# Substitutions in a helical minibinder against a phasin domain-containing protein

The surface covered by the binder was mostly helical, with a short loop at one end, and it mixed exposed hydrophobic side chains with polar and charged ones. It belonged to the target, a phasin domain-containing protein from Caulobacterales. None of these binders was made or assayed, so all structures and binding effects are predictions.

Target sequence: MSQFDDFLKACAANLSVLGQQGFQGYSDQVKAMAQDALDKAQINLQLWTAQLGLGQLTQDEFKSLLQGETDLTEIAGYTAAGMSLAEAQRLRDAMTLTVLNTALDTFLKPRP

Starting binder, 88 residues: SPNLTPEEKEELKKAIQDLDSKIAVYEYHAGLYTEYGAKVAAESAANGNSNGEITDEQRAEFESKLADIFAAYADVRAAVDEVKRASQ

In silico complex, binder last:
């Protein structure tokens, strides 16, 4: 199992927890939106996480690329799931940070 | 919001259409970056370079393509803000 496969598994798990704990009432929609975002971004994420681990992208550049991928989630939350604008913004920000922290844990921390 | 007039709903629809257009441009540039990254990775493997070192020329090309992504992203962000405004 590749390090990237480990990362994807961790992202899915962490985003599911995010939906259950931070977005009660929308948890199924958040899970579906997160899966869709991960599926659509998977090729880009494979490159970007490799570049992050090799020092070819800074953490700030990587975060900015993630924000580009999560903007559709913000709009889908507002338009399709019926979230308020504040909730949709919070979801987009939380998803970005969740994926970023998962990548830092997977690719930049020493393995035991 | 359910309180929008027909005119406000049409304005919102146009803002969402503009956002979709900006996302397509963003995805196009993200794709060019990924395509170039795959090319660089393949060239590195063929030359036995497994440590991730890239040439100054390759680094400049990554930075140029990244700048294109960030410019397209700024347009996406502006379009998101317009959707938010039109929905109020």
């Amino acid at each position: 199992m590749s390090q990237f496969d480990d990362f994807l598994k961790a992202c899915a798990a962490n985003l599911s927890v995010l939906g259950q704990q931070g977005f009660q009432g929308y948890s199924d929609q958040v899970k579906a939106m997160a899966q869709d975002a991960l599926d659509k971004a998977q090729i880009n994420l494979q490159l970007w996480t490799a570049q992050l681990g090799l020092g070819q992208l800074t953490q700030d550049e990587f975060k900015s690329l993630l924000q580009g991928e999560t903007d559709l989630t913000e709009i889908a939350g507002y338009t399709a799931a019926g979230m308020s604008l504040a909730e949709a913004q919070r979801l987009r920000d939380a998803m970005t940070l969740t994926v970023l922290n998962t990548a830092l844990d997977t690719f930049l921390k020493p393995r035991p | 919001s359910p309180n929008l007039t027909p005119e406000e709903k049409e304005e919102l629809k146009k803002a969402i259409q503009d956002l979709d257009s900006k996302i397509a441009v963003y995805e196009y540039h993200a794709g060019l970056y990924t395509e170039y990254g795959a090319k660089v990775a393949a060239e590195s493997a063929a030359n036995g370079n497994s440590n991730g070192e890239i040439t100054d020329e390759q680094r400049a090309e990554f930075e140029s393509k990244l700048a294109d992504i960030f410019a397209a992203y700024a347009d996406v962000r502006a379009a998101v803000d317009e959707v938010k405004r039109a929905s109020q």

The binder's first helix ran from target I75, past G68, to a patch around L47 and W48. Its connecting loop met target Q56, and its second helix returned across target L65 and D71 toward Y78 and L85. Each candidate was made from, and compared with, the parent sequence, meaning the best design at that point.

## 1. A30H and V76H

The candidate combining A30H in helix 1 with V76H in helix 2 came out behind in the prediction and was dropped. Binder A30 had only grazed target N44, as had V76 with target D71. With the histidines, the binder could not be placed reliably. Either ring may have crowded the interface.

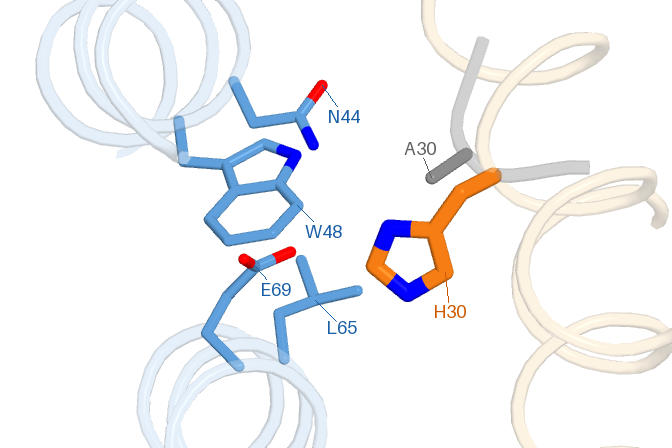
A30H, with the old side chain in gray, the new one in orange, and target N44, W48, L65 and E69 in blue. Throughout, dashed lines are the polar contacts of just the one model drawn; the discussion ignores those that don't recur across predictions.

## 2. G52M

G52M, in the connecting loop, left predicted affinity about the same, and glycine stayed. Both residues hydrogen-bonded to target Q56 through their backbone, an interaction that needs no particular side chain. Elsewhere, binder V83 lost its contact with target I75, and binder S87 its hydrogen bond to target Y78.

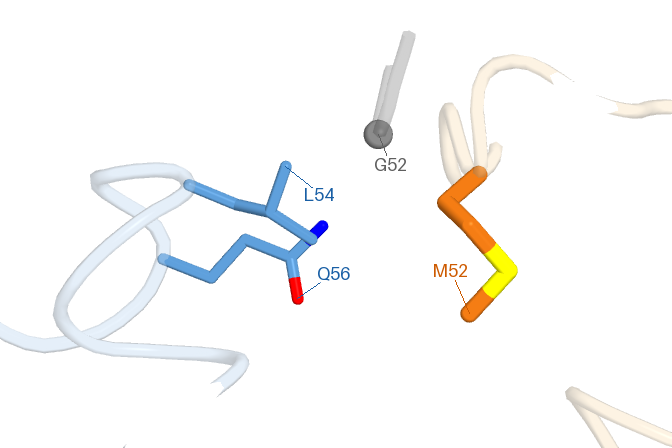
G52M beside target L54 and Q56.

## 3. G52V and S87W

Predicted affinity decreased when G52V was paired with S87W, at the end of helix 2, so neither was kept. Binder S87 had rested against target Y78 and hydrogen-bonded to it, but the new complex was too uncertain to interpret. Tryptophan may have been too bulky, or branched valine may have strained the loop.

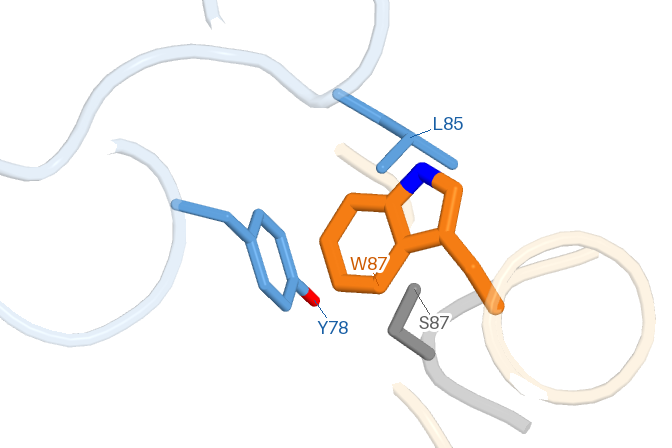
S87W with target Y78 and L85.

## 4. S1V and G52Y

Together, S1V and G52Y were predicted to weaken binding, and the parent sequence stood. The binder's N-terminal serine had made no lasting target contact, which made the loop beside target Q56 the likelier cause. That remained a guess, since no dependable binding geometry emerged and methionine had been tolerated at position 52.

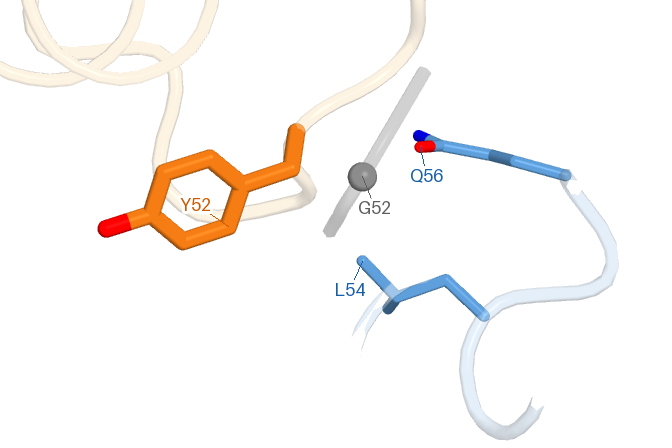
G52Y near target L54 and Q56.

## 5. Y26F

Y26F, in helix 1, was expected to reduce affinity and was set aside. The tyrosine had lain over target G68, where the absence of a side chain leaves room for a ring, and hydrogen-bonded to the backbone of target L65. Removing only the hydroxyl left the binder's placement uncertain, suggesting that this group helped anchor it.

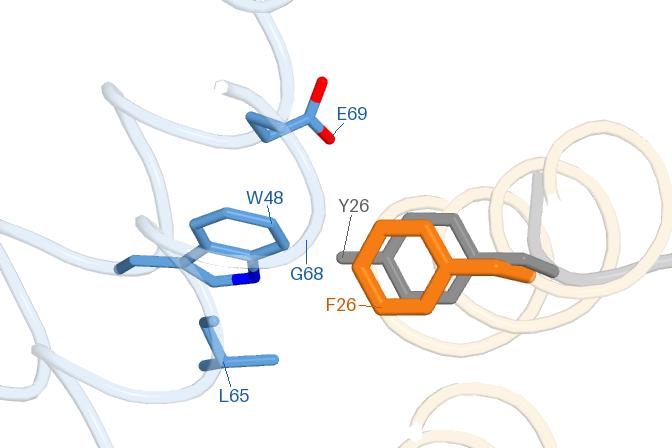
Y26F among target W48, L65, G68 and E69.

## 6. Y33W

With Y33W, farther along helix 1, the candidate came out behind in the prediction, and tyrosine was retained. Binder Y33 had nestled against target L47, W48 and Q51 while hydrogen-bonding to Q51. The larger indole may have fitted this patch poorly, although there was no trustworthy structure to show how.

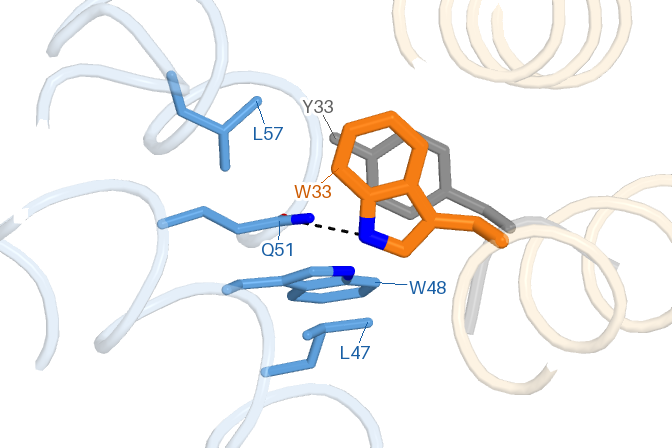
Y33W with target L47, W48, Q51 and L57.

## 7. Y33T and R59N

The pair Y33T and R59N was predicted to weaken binding and went no further. Binder R59, in helix 2, had only brushed target Q56, whereas Y33 had covered the patch around target W48. Threonine's short reach seemed the more plausible cause, but the substitutions were not separated and their new contacts were unresolved.

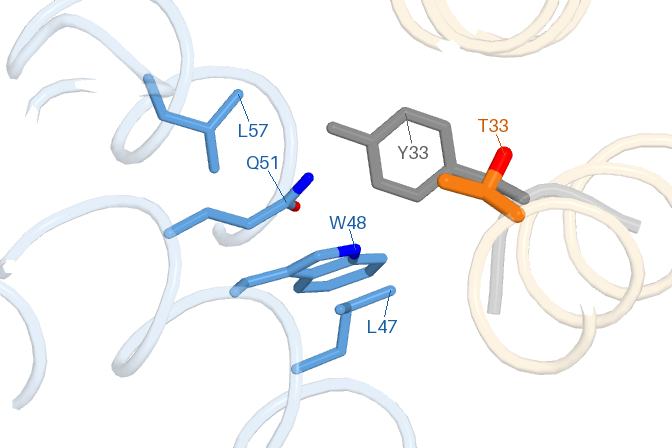
Y33T with target L47, W48, Q51 and L57.

## 8. I69E

Predicted affinity decreased with I69E in helix 2, leaving the parent sequence in place. Isoleucine had made a hydrophobic contact with target L65, and the glutamate candidate had no well-defined placement. A carboxylate is costly to strip of water, and a leucine partner probably offered nothing in return.

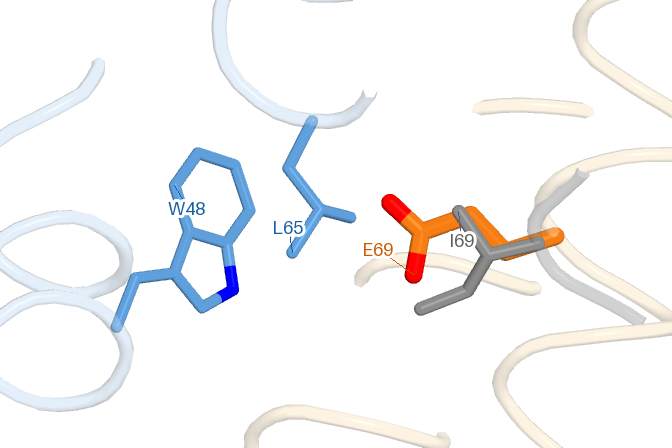
I69E beside target W48 and L65.

## 9. I54N

The loop substitution I54N was expected to reduce affinity and was not adopted. Binder I54 had leaned against target Q56. Asparagine could in principle hydrogen-bond to glutamine, but no convincing complex formed in the prediction. The nonpolar bulk of isoleucine may have supported this contact or the shape of the loop.

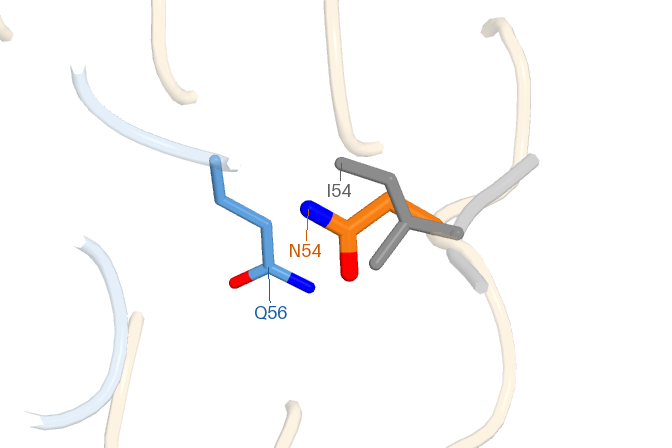
I54N next to target Q56.

## 10. Y33H

Y33H came out behind in the prediction, so the starting design remained the parent sequence. The histidine's contacts could not be assigned reliably. Its smaller, more polar ring was probably less able than tyrosine to cover target L47 and W48 while also reaching Q51.

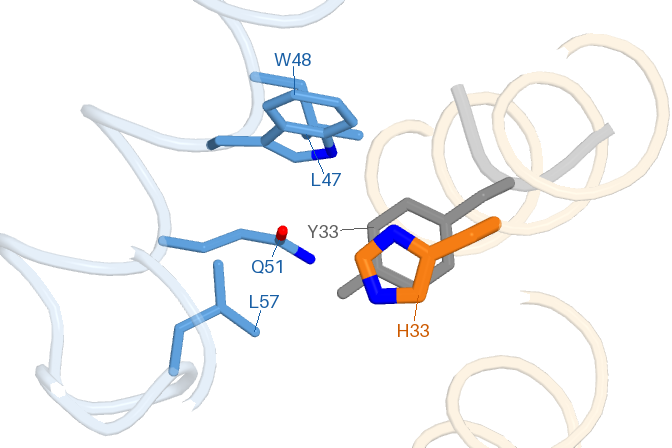
Y33H with target L47, W48, Q51 and L57.

## 11. Y73R

Y73R, in helix 2, was predicted to strengthen binding greatly, and this candidate became the parent sequence. Tyrosine had contacted target Q67, G68 and D71 and hydrogen-bonded to target R92. Arginine still lay against Q67 and G68, but added a hydrogen bond to Q67 and a salt bridge with D71.

Pairing with this acidic site apparently outweighed the nearby positive charge of target R92. Elsewhere, binder Y26 gained packing and a hydrogen bond with target E69, and binder V80 met target I75.

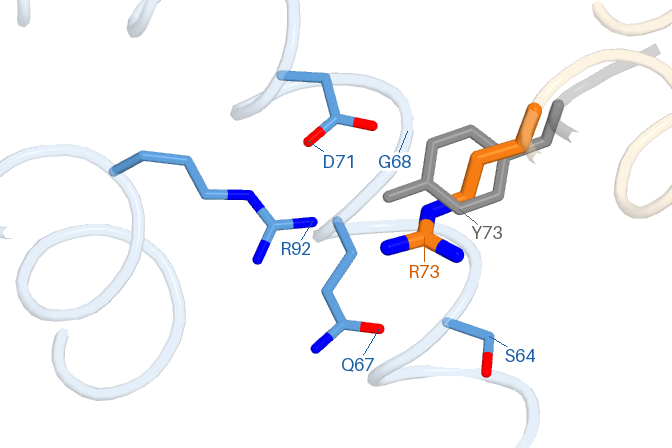
Y73R among target S64, Q67, G68, D71 and R92.

## 12. Y33W

On the parent sequence carrying R73, Y33W decreased predicted affinity sharply and was discarded. Tryptophan kept the contacts with target W48 and Q51, including the hydrogen bond, but exchanged target L47 for L57. Binder Y26 also stopped packing against target E69, while binder R59 and L66 gained contacts with target Q56 and E61, respectively. These mixed changes did not readily explain so large a drop.

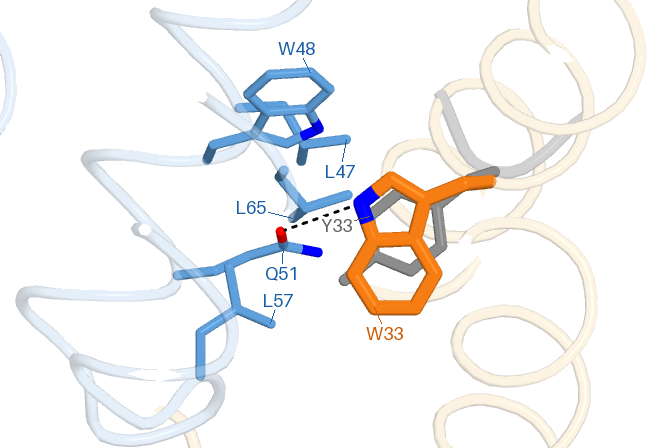
Y33W with target L47, W48, Q51, L57 and L65.

## 13. Y26T

The Y26T candidate came out far behind in the prediction, and Y26 stayed. Tyrosine had covered target G68 and E69 and hydrogen-bonded to E69, whereas threonine made no persistent contact. New packing by binder T34 on target L47 and binder V76 on target D71 did not compensate. Alongside Y26F, this suggested that the site needed both the ring's reach and the hydroxyl at its tip.

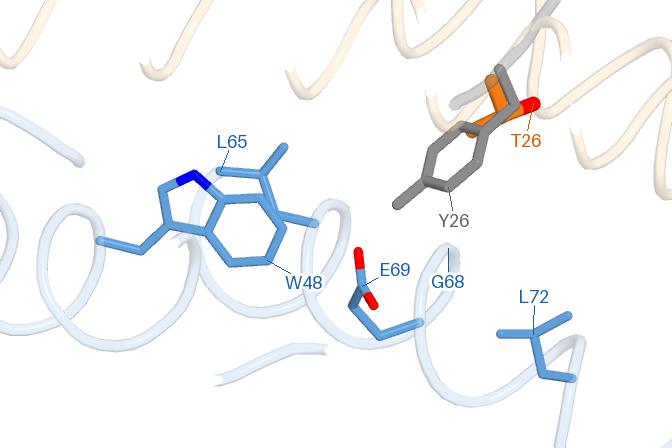
Y26T among target W48, L65, G68, E69 and L72.

## 14. Y33M and F70Y

Combining Y33M with F70Y in helix 2 was expected to reduce affinity, and both were left out. Methionine only skimmed the patch that Y33 had occupied. Binder Y70 kept the contact with target S64 but lost L65, and binder L66 lost target L57. Either substitution could have loosened the hydrophobic packing, despite gains along helix 1 such as binder A30 meeting target W48.

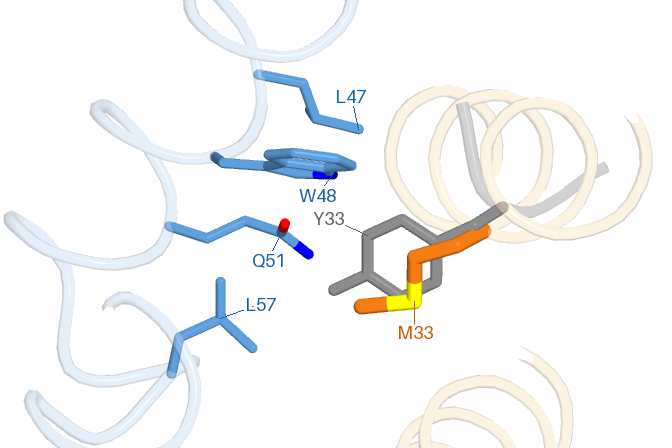
Y33M with target L47, W48, Q51 and L57.

## 15. E63K and R73H

With E63K and R73H, both in helix 2, predicted affinity increased, and the pair entered the parent sequence. Binder E63 had lacked a stable partner. Lysine reversed its charge, forming a salt bridge with target E61 and a hydrogen bond to the backbone of target Q56.

Binder H73 remained against target Q67 and G68. It gave up the hydrogen bond to Q67 and held target D71 by a hydrogen bond instead of a salt bridge, without arginine's like-charge approach to target R92. Binder L66 and F70 also gained packing on target E61, and binder I23 on target I75. Better charge matching plausibly helped, but neither substitution could be credited alone.

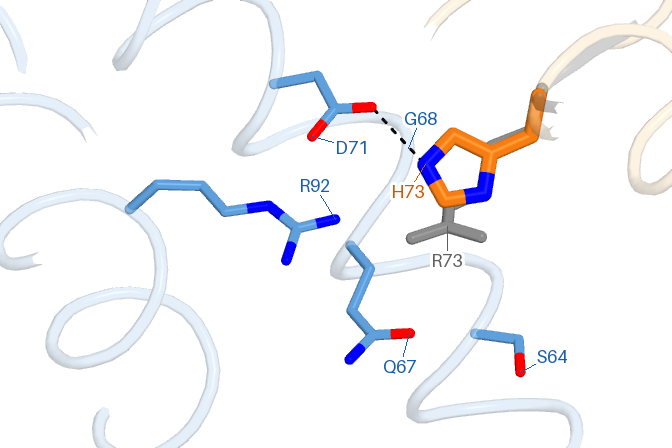
R73H among target S64, Q67, G68, D71 and R92.

## 16. T34Q

T34Q, in helix 1, finished about level in the prediction and was not carried forward. Threonine's hydrogen bond to target N44 gave way to glutamine resting against target I43. Meanwhile, target I75 gained binder V80 as a partner and lost binder I23. The exchanges appeared to cancel.

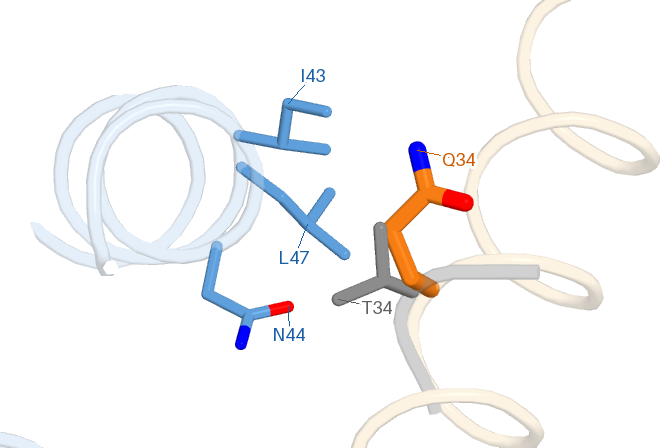
T34Q beside target I43, N44 and L47.

## 17. L19Y

Predicted affinity was essentially unchanged by L19Y in helix 1, so leucine remained. Tyrosine preserved the contact with target I75 and added hydrogen bonds to the backbone of target D71 and L72. Binder V83 replaced I23 against target I75. The new hydrogen bonds may merely have repaid the cost of displacing water.

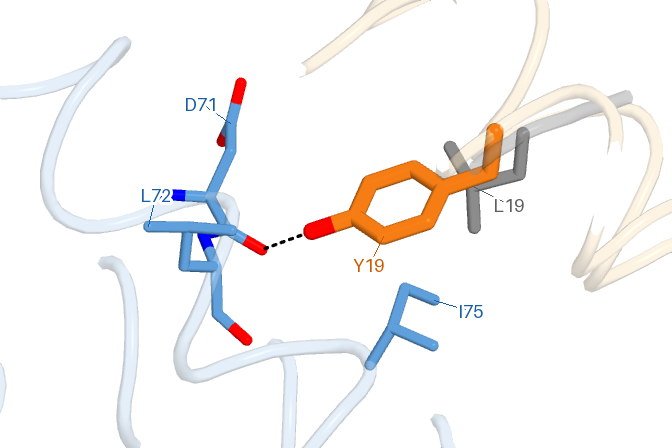
L19Y near target D71, L72 and I75.

## 18. V80F

V80F, in helix 2, was expected to enhance affinity and was kept. Valine had scarcely reached target E74, while phenylalanine lay against E74, I75 and Y78, apparently filling unused space with its ring.

Binder Y26 gained packing on target E69 and L72, and binder S87 a hydrogen bond to target Y78. The predicted gain came despite target D71 losing its salt bridge with binder R77 and its contact with binder V76, and target E61 losing binder F70.

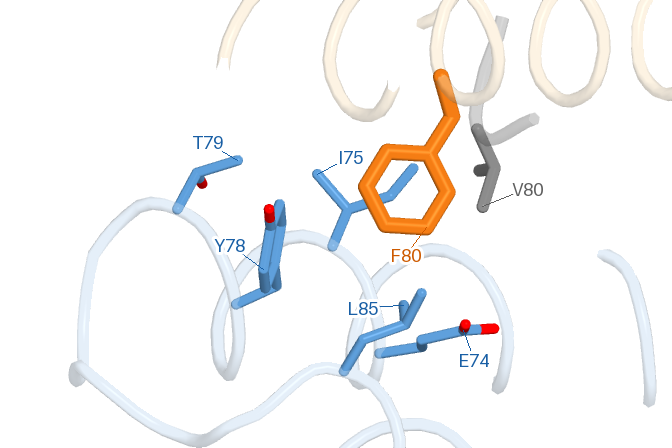
V80F among target E74, I75, Y78, T79 and L85.

## The final design and what the target favors

Candidate 18 was the best overall. It differed from the start by E63K, Y73H and V80F, and came out far ahead of it in the prediction, with a confidently modelled interface.

Final sequence: SPNLTPEEKEELKKAIQDLDSKIAVYEYHAGLYTEYGAKVAAESAANGNSNGEITDEQRAEFKSKLADIFAAHADVRAAFDEVKRASQ

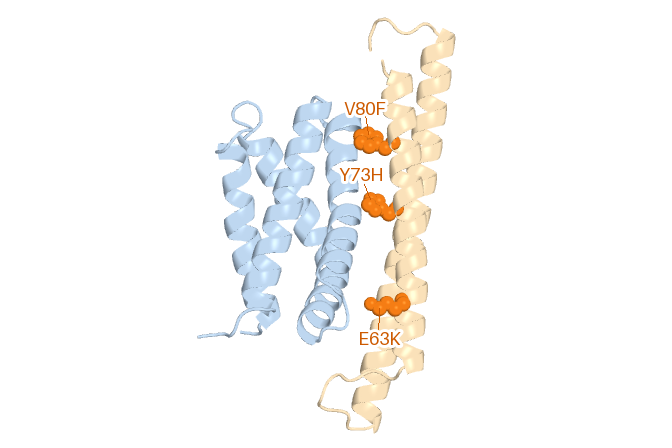
The whole final complex, with the target in pale blue, the binder in pale orange and the side chains that differ from the start as orange spheres.

On binder helix 1, the predictions favored tyrosines that combined packing with a hydrogen bond: Y26 over target G68 and E69, and Y33 against target L47, W48 and Q51. On helix 2, they favored hydrophobic side chains around target L65, supplied by binder L66, I69 and F70, and an aromatic ring at position 80 beside target I75 and Y78. The target's acidic sites were best served by positive or hydrogen-bonding partners. Arginine at binder position 73 suited target D71, as did histidine when accompanied by lysine at position 63 facing target E61.

Binder positions 19, 34 and 52 each tolerated a substitution without predicted benefit. The predictions argued against replacing Y26 or Y33, even with another aromatic residue, and against placing an acid at position 69 or a small polar side chain at position 54. Paired histidines at positions 30 and 76, and the combinations containing G52V or G52Y, were also disfavored.